Editing a nanobody against an antibiotic biosynthesis monooxygenase

The target is an antibiotic biosynthesis monooxygenase from Pseudomonadota. Its site spans a helical face and the neighbouring strands and loops, mixing small nonpolar side chains with charged ones.

Target sequence: MSAFNVVRFRVKPGQEAAFVDAHRDLAPAWPGLRRFALVQTGASSFCLIGEWQDMASIAAARPAMGAQLDRFRALLEDLGGGLGVTDPVSGEAVLEVQQVSAPTGP

Starting nanobody: QLQLVESGGGLVQAGGSLRLSCTASGSTYEMGWFRQGPGKEREFVAVIIIVIGKTYYVDSVKGRFTISRDNAKNTLYLQMNSLKSEDTAVYYCAAWPDRGGDTYYWGKGTRVTVSS

Modelled complex:
Amino acid sequence: MSAFNVVRFRVKPGQEAAFVDAHRDLAPAWPGLRRFALVQTGASSFCLIGEWQDMASIAAARPAMGAQLDRFRALLEDLGGGLGVTDPVSGEAVLEVQQVSAPTGP
Amino acid sequence: QLQLVESGGGLVQAGGSLRLSCTASGSTYEMGWFRQGPGKEREFVAVIIIVIGKTYYVDSVKGRFTISRDNAKNTLYLQMNSLKSEDTAVYYCAAWPDRGGDTYYWGKGTRVTVSS
Repeated sequence: MSAFNVVRFRVKPGQEAAFVDAHRDLAPAWPGLRRFALVQTGASSFCLIGEWQDMASIAAARPAMGAQLDRFRALLEDLGGGLGVTDPVSGEAVLEVQQVSAPTGP
Repeated sequence: QLQLVESGGGLVQAGGSLRLSCTASGSTYEMGWFRQGPGKEREFVAVIIIVIGKTYYVDSVKGRFTISRDNAKNTLYLQMNSLKSEDTAVYYCAAWPDRGGDTYYWGKGTRVTVSS
């Protein structure tokens, strides 16, 4: 069963391009990561959504995720409320639905 | 800051058992165990998601290791059975906090040596 990691960020104004670039070359050196997307949700707000093989893969990757965060932490705003610079959630999928695209015809 | 204190490491013969403990000073979303063998990177062993009680293991320890938690004592356990020489490592307690989770908190580690 797939697992997902979702992390919200707020980036310092003017640092958005640098923040995106920091994620551009994430190598497939993350065992169990299937794909991720960095979604812009506001002018300086972003959400990273990672799909992983399983929850064990996410847990195993947390040290590496922390090391990666340290590389761009200076670009981030504190989110407030005791959250620090990230607001992560993760878990095993309890429902997955695959939609099949209609065939493209001549 | 969240403090984690491990105990229970030691020398044990192959095929034997050992129980590790880790006490946390505050609330956690998840707790788990990592280990670092000689000349190796720290690797994931097991994790429990505290609120739902769900457990996950690396494949190499499934059926031999059991992670559990005593909520009243805020203490995490790792029961290690059928130990093998490849289980020799420093075992680290890790915790993901309830709030402000941008890094794991780590214990100092406890050494487990499995002799043949």

All structures and outcomes here are computed rather than measured, so effects on binding are best read as plausible estimates. Numbering runs sequentially along each chain, without an antibody scheme.

At the start, the binder's Phe34, Phe44, Val47 and Trp106 cover the target's Ala56, Ala59, Ala60 and Pro63. Binder Glu30, Lys54 and Asp102 form salt bridges with target Arg62, Glu92 and Arg73, respectively. Each trial edits the template, meaning the best design so far, and is compared with it.

Trial 1 makes W96L and G101S in CDR3, the binder's third variable loop, and ranks better. Leu96 keeps the tryptophan's contact with target Arg62 but leaves Pro88. Ser101 grazes target Pro88, giving up the glycine's backbone hydrogen bond to Thr86. Binder Tyr56 and Arg99 gain packing against target Glu92 and Val89, while binder Asp102 loses target Leu69 and Arg73. This mixed exchange does not clearly explain the gain. Both edits enter the template.

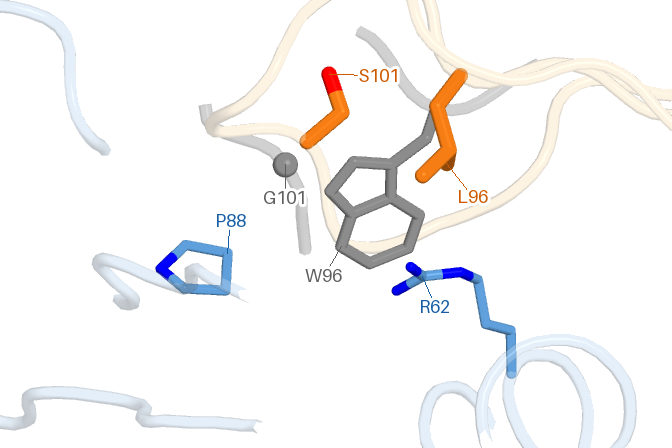
W96L and G101S near target Arg62 and Pro88, with old side chains gray, new ones orange and target residues blue. Dashes in these pictures mark polar contacts in a single prediction; only those that persist from model to model count as bonds in the text.

Trial 2 pairs E30Y in CDR1 with V47R at the start of CDR2, and ranks far worse. Glu30 had paired with target Arg62, and Val47 had rested against target Ala59. The variant cannot be placed reliably, so its contacts are unknown. Removing a charge pair or forcing a long, charged side chain onto a nonpolar patch could each be responsible.

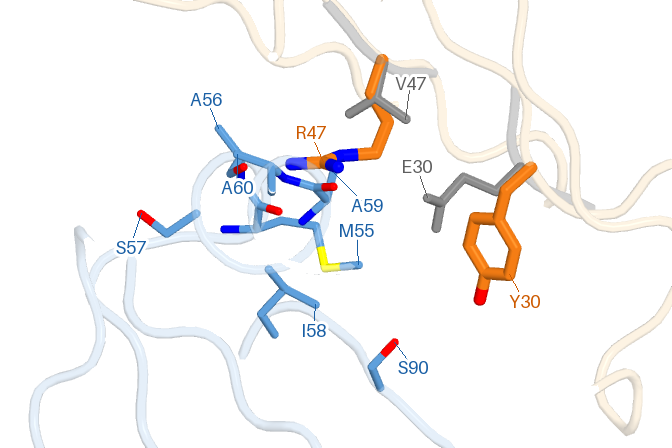
E30Y and V47R laid onto the template's pose, by target Met55 through Ala60 and Ser90.

With K54Y and G100M, trial 3 ranks far worse. In the template, CDR2's Lys54 forms a salt bridge with target Glu92, and Gly100 skims target Pro88. No dependable arrangement emerges for the variant. Tyrosine cannot replace lysine's charge, a plausible cost, but the methionine's share is unresolved.

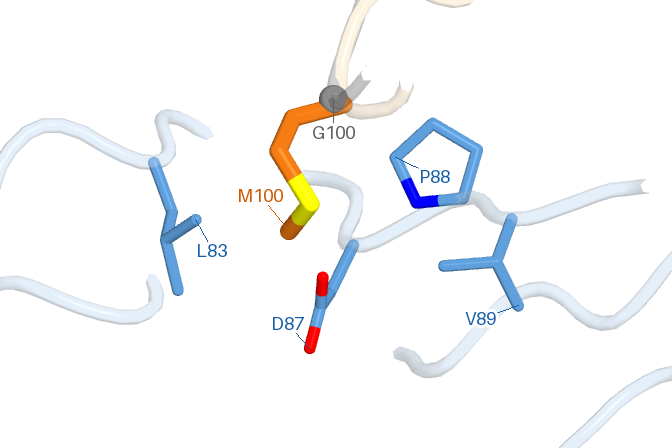
G100M beside target Leu83, Asp87, Pro88 and Val89.

Trial 4 makes Y104W alone and ranks worse. Either ring at this CDR3 position lies against target Arg62 and Pro63, but with tryptophan, binder Glu30 and Tyr56 lose packing against target Arg62 and Glu92. The larger ring may disturb the surrounding fit without reaching anything new.

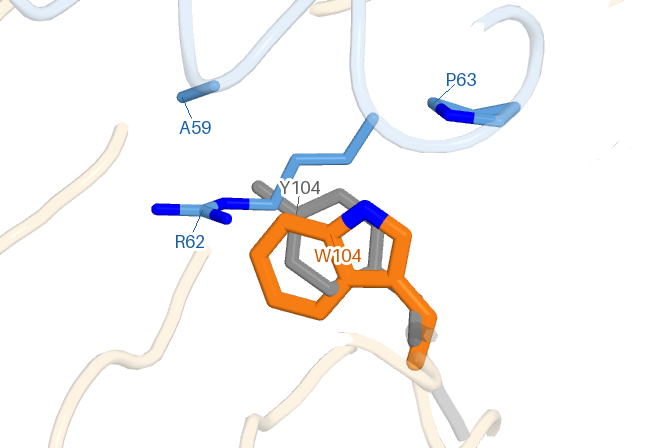
Y104W beside target Ala59, Arg62 and Pro63.

Y56F and D102S, in trial 5, rank worse. Phe56 still touches target Met55, Ala56 and Glu92, but lacks the hydroxyl that bonded to that glutamate. Ser102 stays against target Pro88 while losing the aspartate's hydrogen bond to Thr86, and binder Glu30 loses packing against target Arg62. Both edited positions keep their packing, suggesting that at least one hydrogen bond matters.

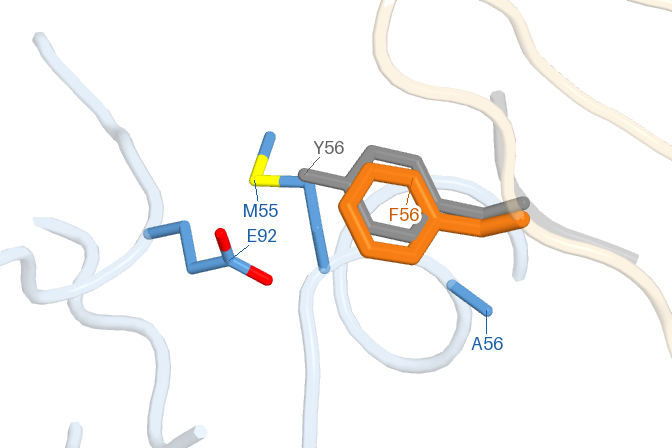
Y56F with target Met55, Ala56 and Glu92.

Trial 6 combines Y56M with Y104W and ranks far worse. The variant's position on the target is uncertain. Since Y104W alone costs less, methionine probably adds harm, offering neither Tyr56's ring for target Met55 and Ala56 nor its hydroxyl for Glu92.

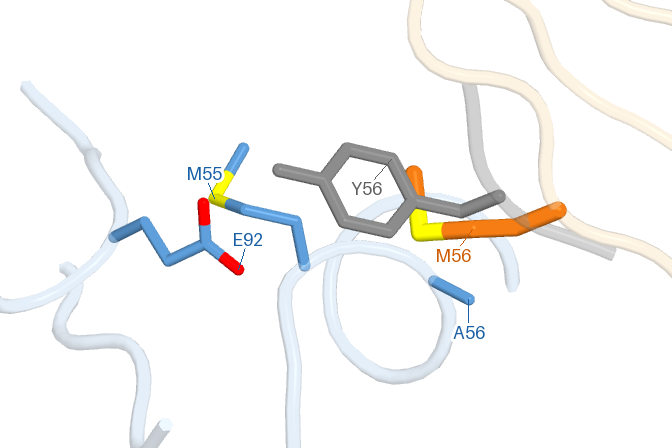
Y56M with target Met55, Ala56 and Glu92.

In trial 7, D102S and Y104D rank far worse. There is no trustworthy complex from which to read new contacts. Asp102 had hydrogen bonded to target Thr86, and Tyr104 had covered target Arg62 and Pro63. An aspartate near arginine might look attractive, but it probably substitutes poorly for a broad surface against proline and the arginine's carbon chain.

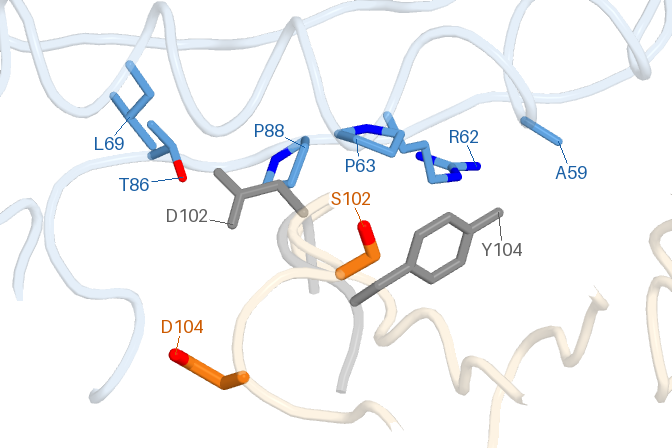
D102S and Y104D laid onto the template's pose, near target Arg62, Pro63, Thr86 and Pro88.

Trial 8 introduces G100I and ranks better. Where glycine only brushed target Pro88, isoleucine nestles against both Leu83 and Pro88. Binder Asp102 regains target Leu69 and the Arg73 salt bridge, and binder Tyr104 hydrogen bonds to the backbone of target Ala59. The branched side chain likely fills a nonpolar space and may steady CDR3. The edit is kept.

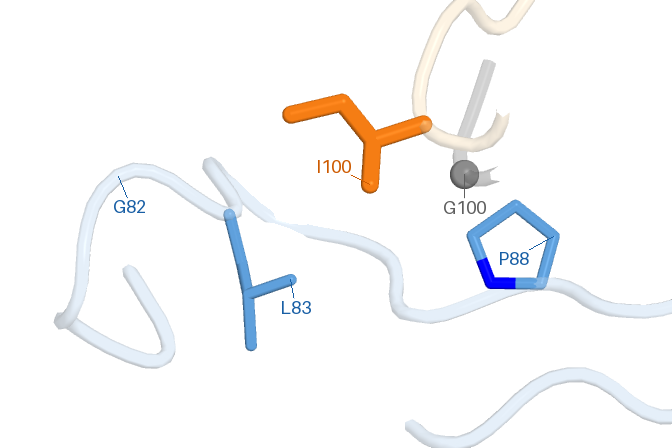
G100I beside target Gly82, Leu83 and Pro88.

D102T and T103Y follow in trial 9, which ranks better. Thr102 keeps target Leu69 and exchanges the Arg73 salt bridge for a hydrogen bond to Thr86. Thr103 had hardly reached the target, whereas Tyr103 lies against its Gly66 and Asp70 and hydrogen bonds to Asp70 and Arg73. A glycine in a helix leaves room for a ring, which may explain the fit, though neither edit is isolated. Both are carried forward.

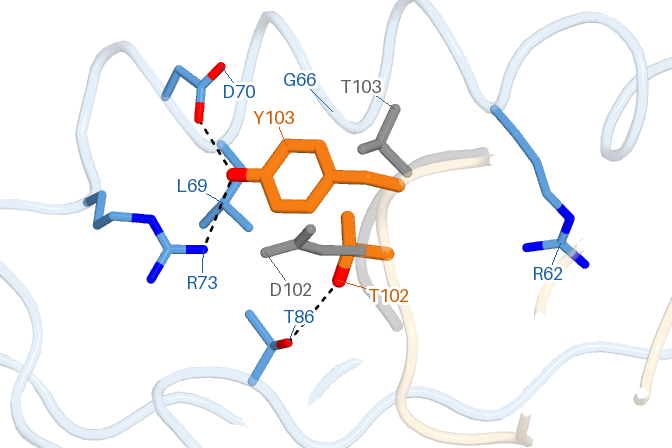
D102T and T103Y among target Gly66, Leu69, Asp70, Arg73 and Thr86.

Trial 10 makes I50V and Y104L and ranks better. Neither side chain at position 50, in CDR2, contacts the target consistently. Leu104 preserves the tyrosine's packing against target Arg62 and Pro63, although binder Glu30 loses packing against that arginine. A ring seems unnecessary here, but the contacts do not explain the improvement. The template takes both edits.

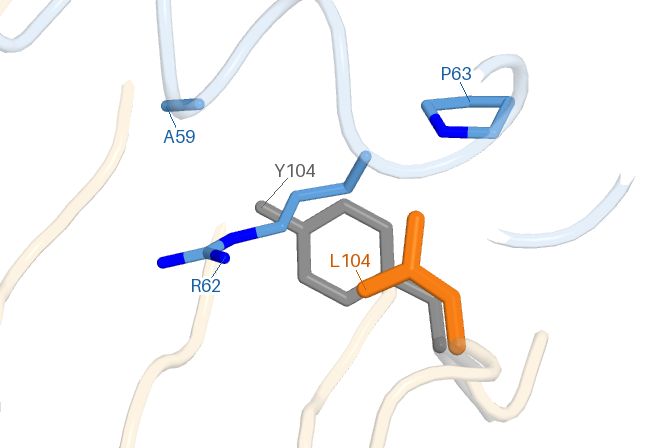
Y104L beside target Ala59, Arg62 and Pro63.

L104Q, the only edit in trial 11, ranks far worse. Glutamine loses leucine's hold on target Arg62 and Pro63, and CDR3's contacts shift. Binder Ser101 and Thr102 gain hydrogen bonds to target Arg62, while binder Arg99 and Ile100 lose contacts with target Pro88, Val89 and Leu83. Glutamine is close to leucine in size, so polarity is the likely problem.

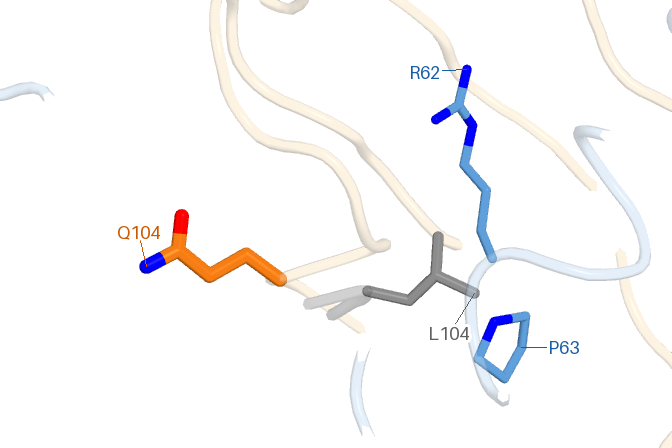
L104Q with target Arg62 and Pro63.

Trial 12 tries K54R and ranks about the same. Arginine forms a salt bridge with target Glu92 just as lysine does, suggesting that the charge matters more than its shape. The template keeps Lys54.

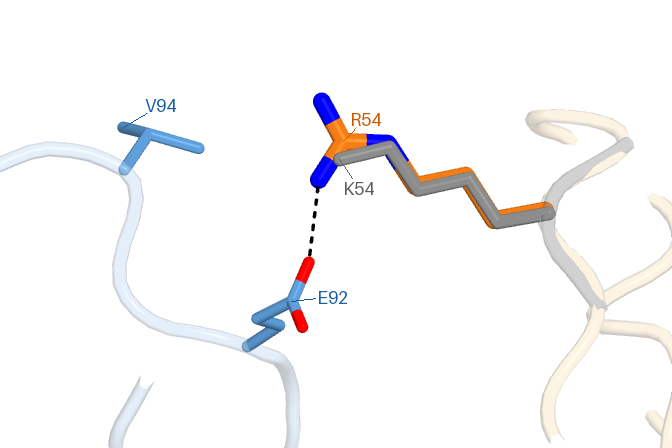
K54R near target Glu92 and Val94.

In trial 13, T102V and L104V leave the ranking essentially unchanged. Val102 retains target Leu69 without threonine's hydrogen bond to Thr86, and Val104 meets target Arg62 and Pro63 as leucine did. Unless the edits offset each other, that bond is dispensable and a smaller nonpolar residue suffices at 104. Neither edit is kept.

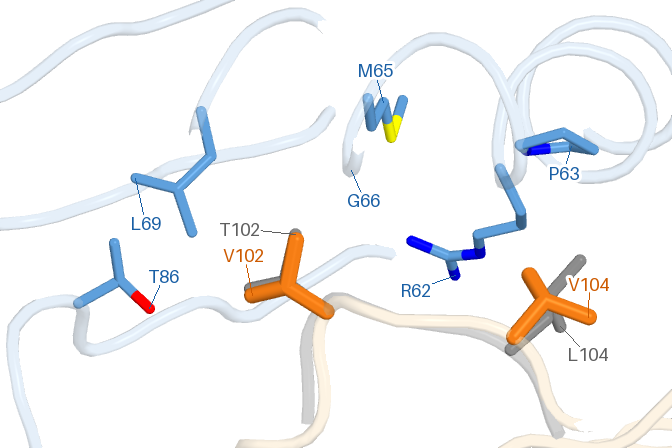
T102V and L104V among target Arg62, Pro63, Leu69 and Thr86.

Trial 14 joins Y29W with R99G and ranks worse. Neither the template's Tyr29 nor the new tryptophan has a stable target contact. Arg99, however, forms a salt bridge with target Asp87, hydrogen bonds to the Pro88 backbone and lies along Val89, while glycine merely grazes that proline. Losing this grip on the strand is the likelier cause.

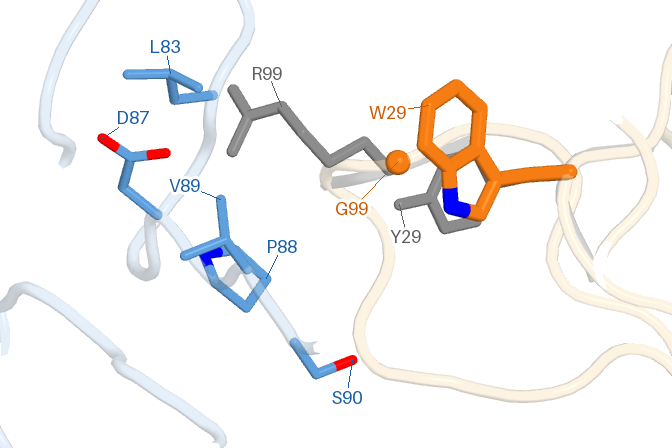
R99G and Y29W with target Leu83 and Asp87 through Ser90.

With Y29S and Y56M, trial 15 ranks far worse. Position 29 has no lasting contact before or after. Met56 keeps target Met55 and Ala56 but loses both packing and the hydrogen bond with Glu92. Binder Arg99 also loses target Asp87 and Val89, although binder Glu30 regains packing against target Arg62. Every replacement of Tyr56 so far accompanies a decline, pointing to its importance, though each comes with another edit.

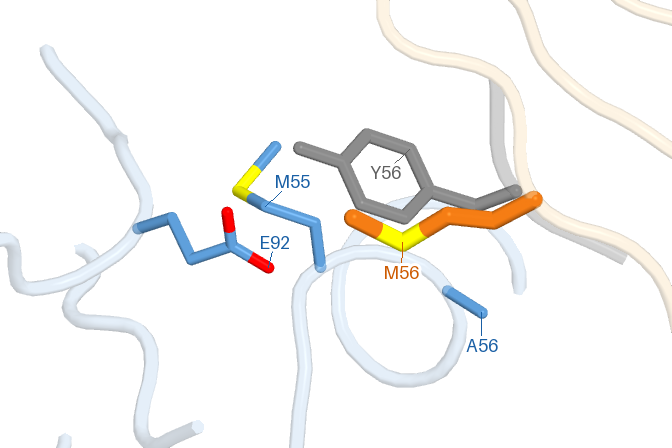
Y56M beside target Met55, Ala56 and Glu92.

Trial 16 makes L96A and Y103L and ranks far worse. Ala96 no longer reaches target Arg62, and Leu103 maintains none of the tyrosine's contacts with target Gly66, Leu69, Asp70 and Arg73. Both replacements seem too short, and leucine's side chain cannot hydrogen bond. Their separate costs are unknown.

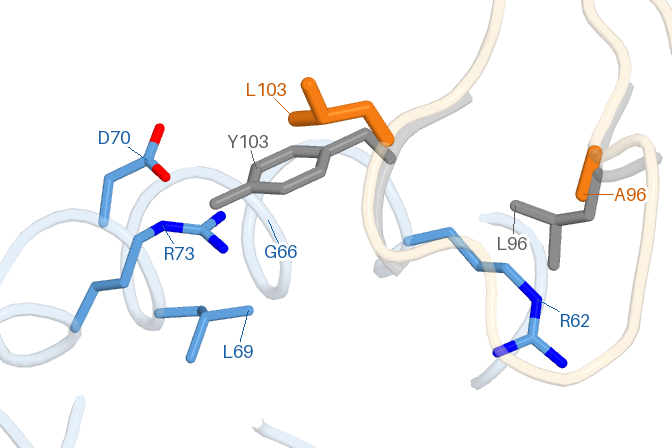
Y103L and L96A with target Arg62, Gly66, Leu69, Asp70 and Arg73.

I100Y and Y103Q, in trial 17, rank far worse. Tyr100 touches target Leu83 as isoleucine did. Gln103 hydrogen bonds to target Asp70 and the Gly66 backbone but loses Leu69 and Arg73, while binder Thr102's hydrogen bond to target Thr86 gives way to packing. Polar contacts alone may not replace the ring at 103, though extra bulk at 100 could also contribute.

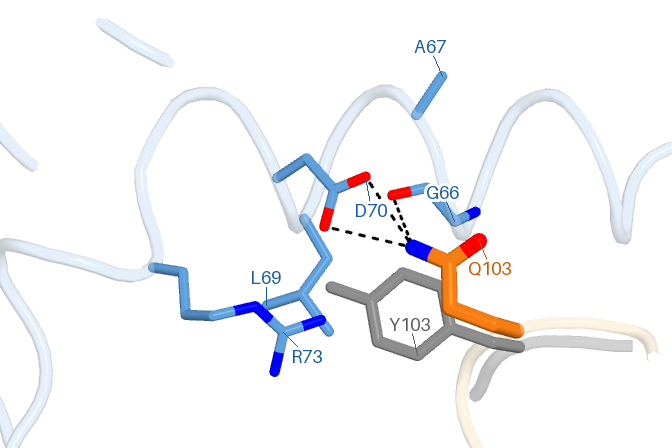
Y103Q among target Gly66, Ala67, Leu69, Asp70 and Arg73.

Trial 18 restores two starting residues through I100G and L104Y, and ranks worse. Gly100 loses target Leu83 and only skims Pro88. Tyr104 keeps target Arg62 and Pro63 and adds a hydrogen bond to the Ala59 backbone, while binder Glu30 regains packing against target Arg62. These additions apparently do not make up for removing the two branched side chains.

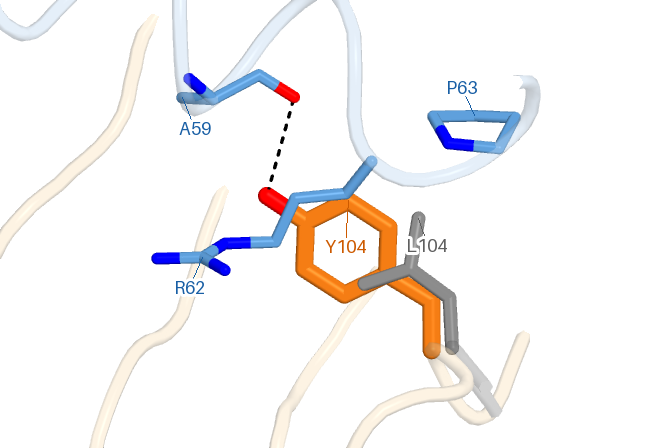
L104Y beside target Ala59, Arg62 and Pro63.

The best design overall is the template from trial 10, carrying I50V, W96L, G100I, G101S, D102T, T103Y and Y104L. It ranks far better than the start, and its interface is predicted with confidence.

Final sequence: QLQLVESGGGLVQAGGSLRLSCTASGSTYEMGWFRQGPGKEREFVAVIIVVIGKTYYVDSVKGRFTISRDNAKNTLYLQMNSLKSEDTAVYYCAALPDRISTYLYWGKGTRVTVSS

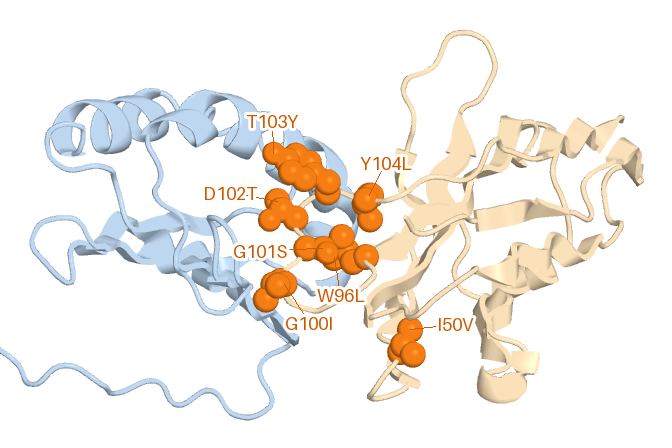
The whole final complex, with the target pale blue, the binder pale orange and side chains that differ from the start as orange spheres.

Against this target, the predictions favor a CDR3 that spans helix, loop and strand. They prefer tyrosine at binder position 103, lying over target Gly66 and bonding to Asp70 and Arg73, and a compact nonpolar residue at 104 against target Arg62 and Pro63. Isoleucine at 100 suits target Leu83, and arginine at 99 suits target Asp87 and its strand. Binder Leu96 supports target Arg62, while position 102 appears to accept threonine or valine beside target Leu69.

Elsewhere, the favored binder keeps Phe34, Phe44, Val47 and Trp106 over the alanine and proline patch, and Glu30 opposite target Arg62. It meets target Glu92 with both Tyr56 and a positive charge at 54. The predictions argue against glutamine, aspartate or tryptophan at 104 and, less directly because the edits come in pairs, against replacing Tyr56 or Tyr103, putting glycine at 99 or 100, adding charge at 47, or removing it at 30 or 54.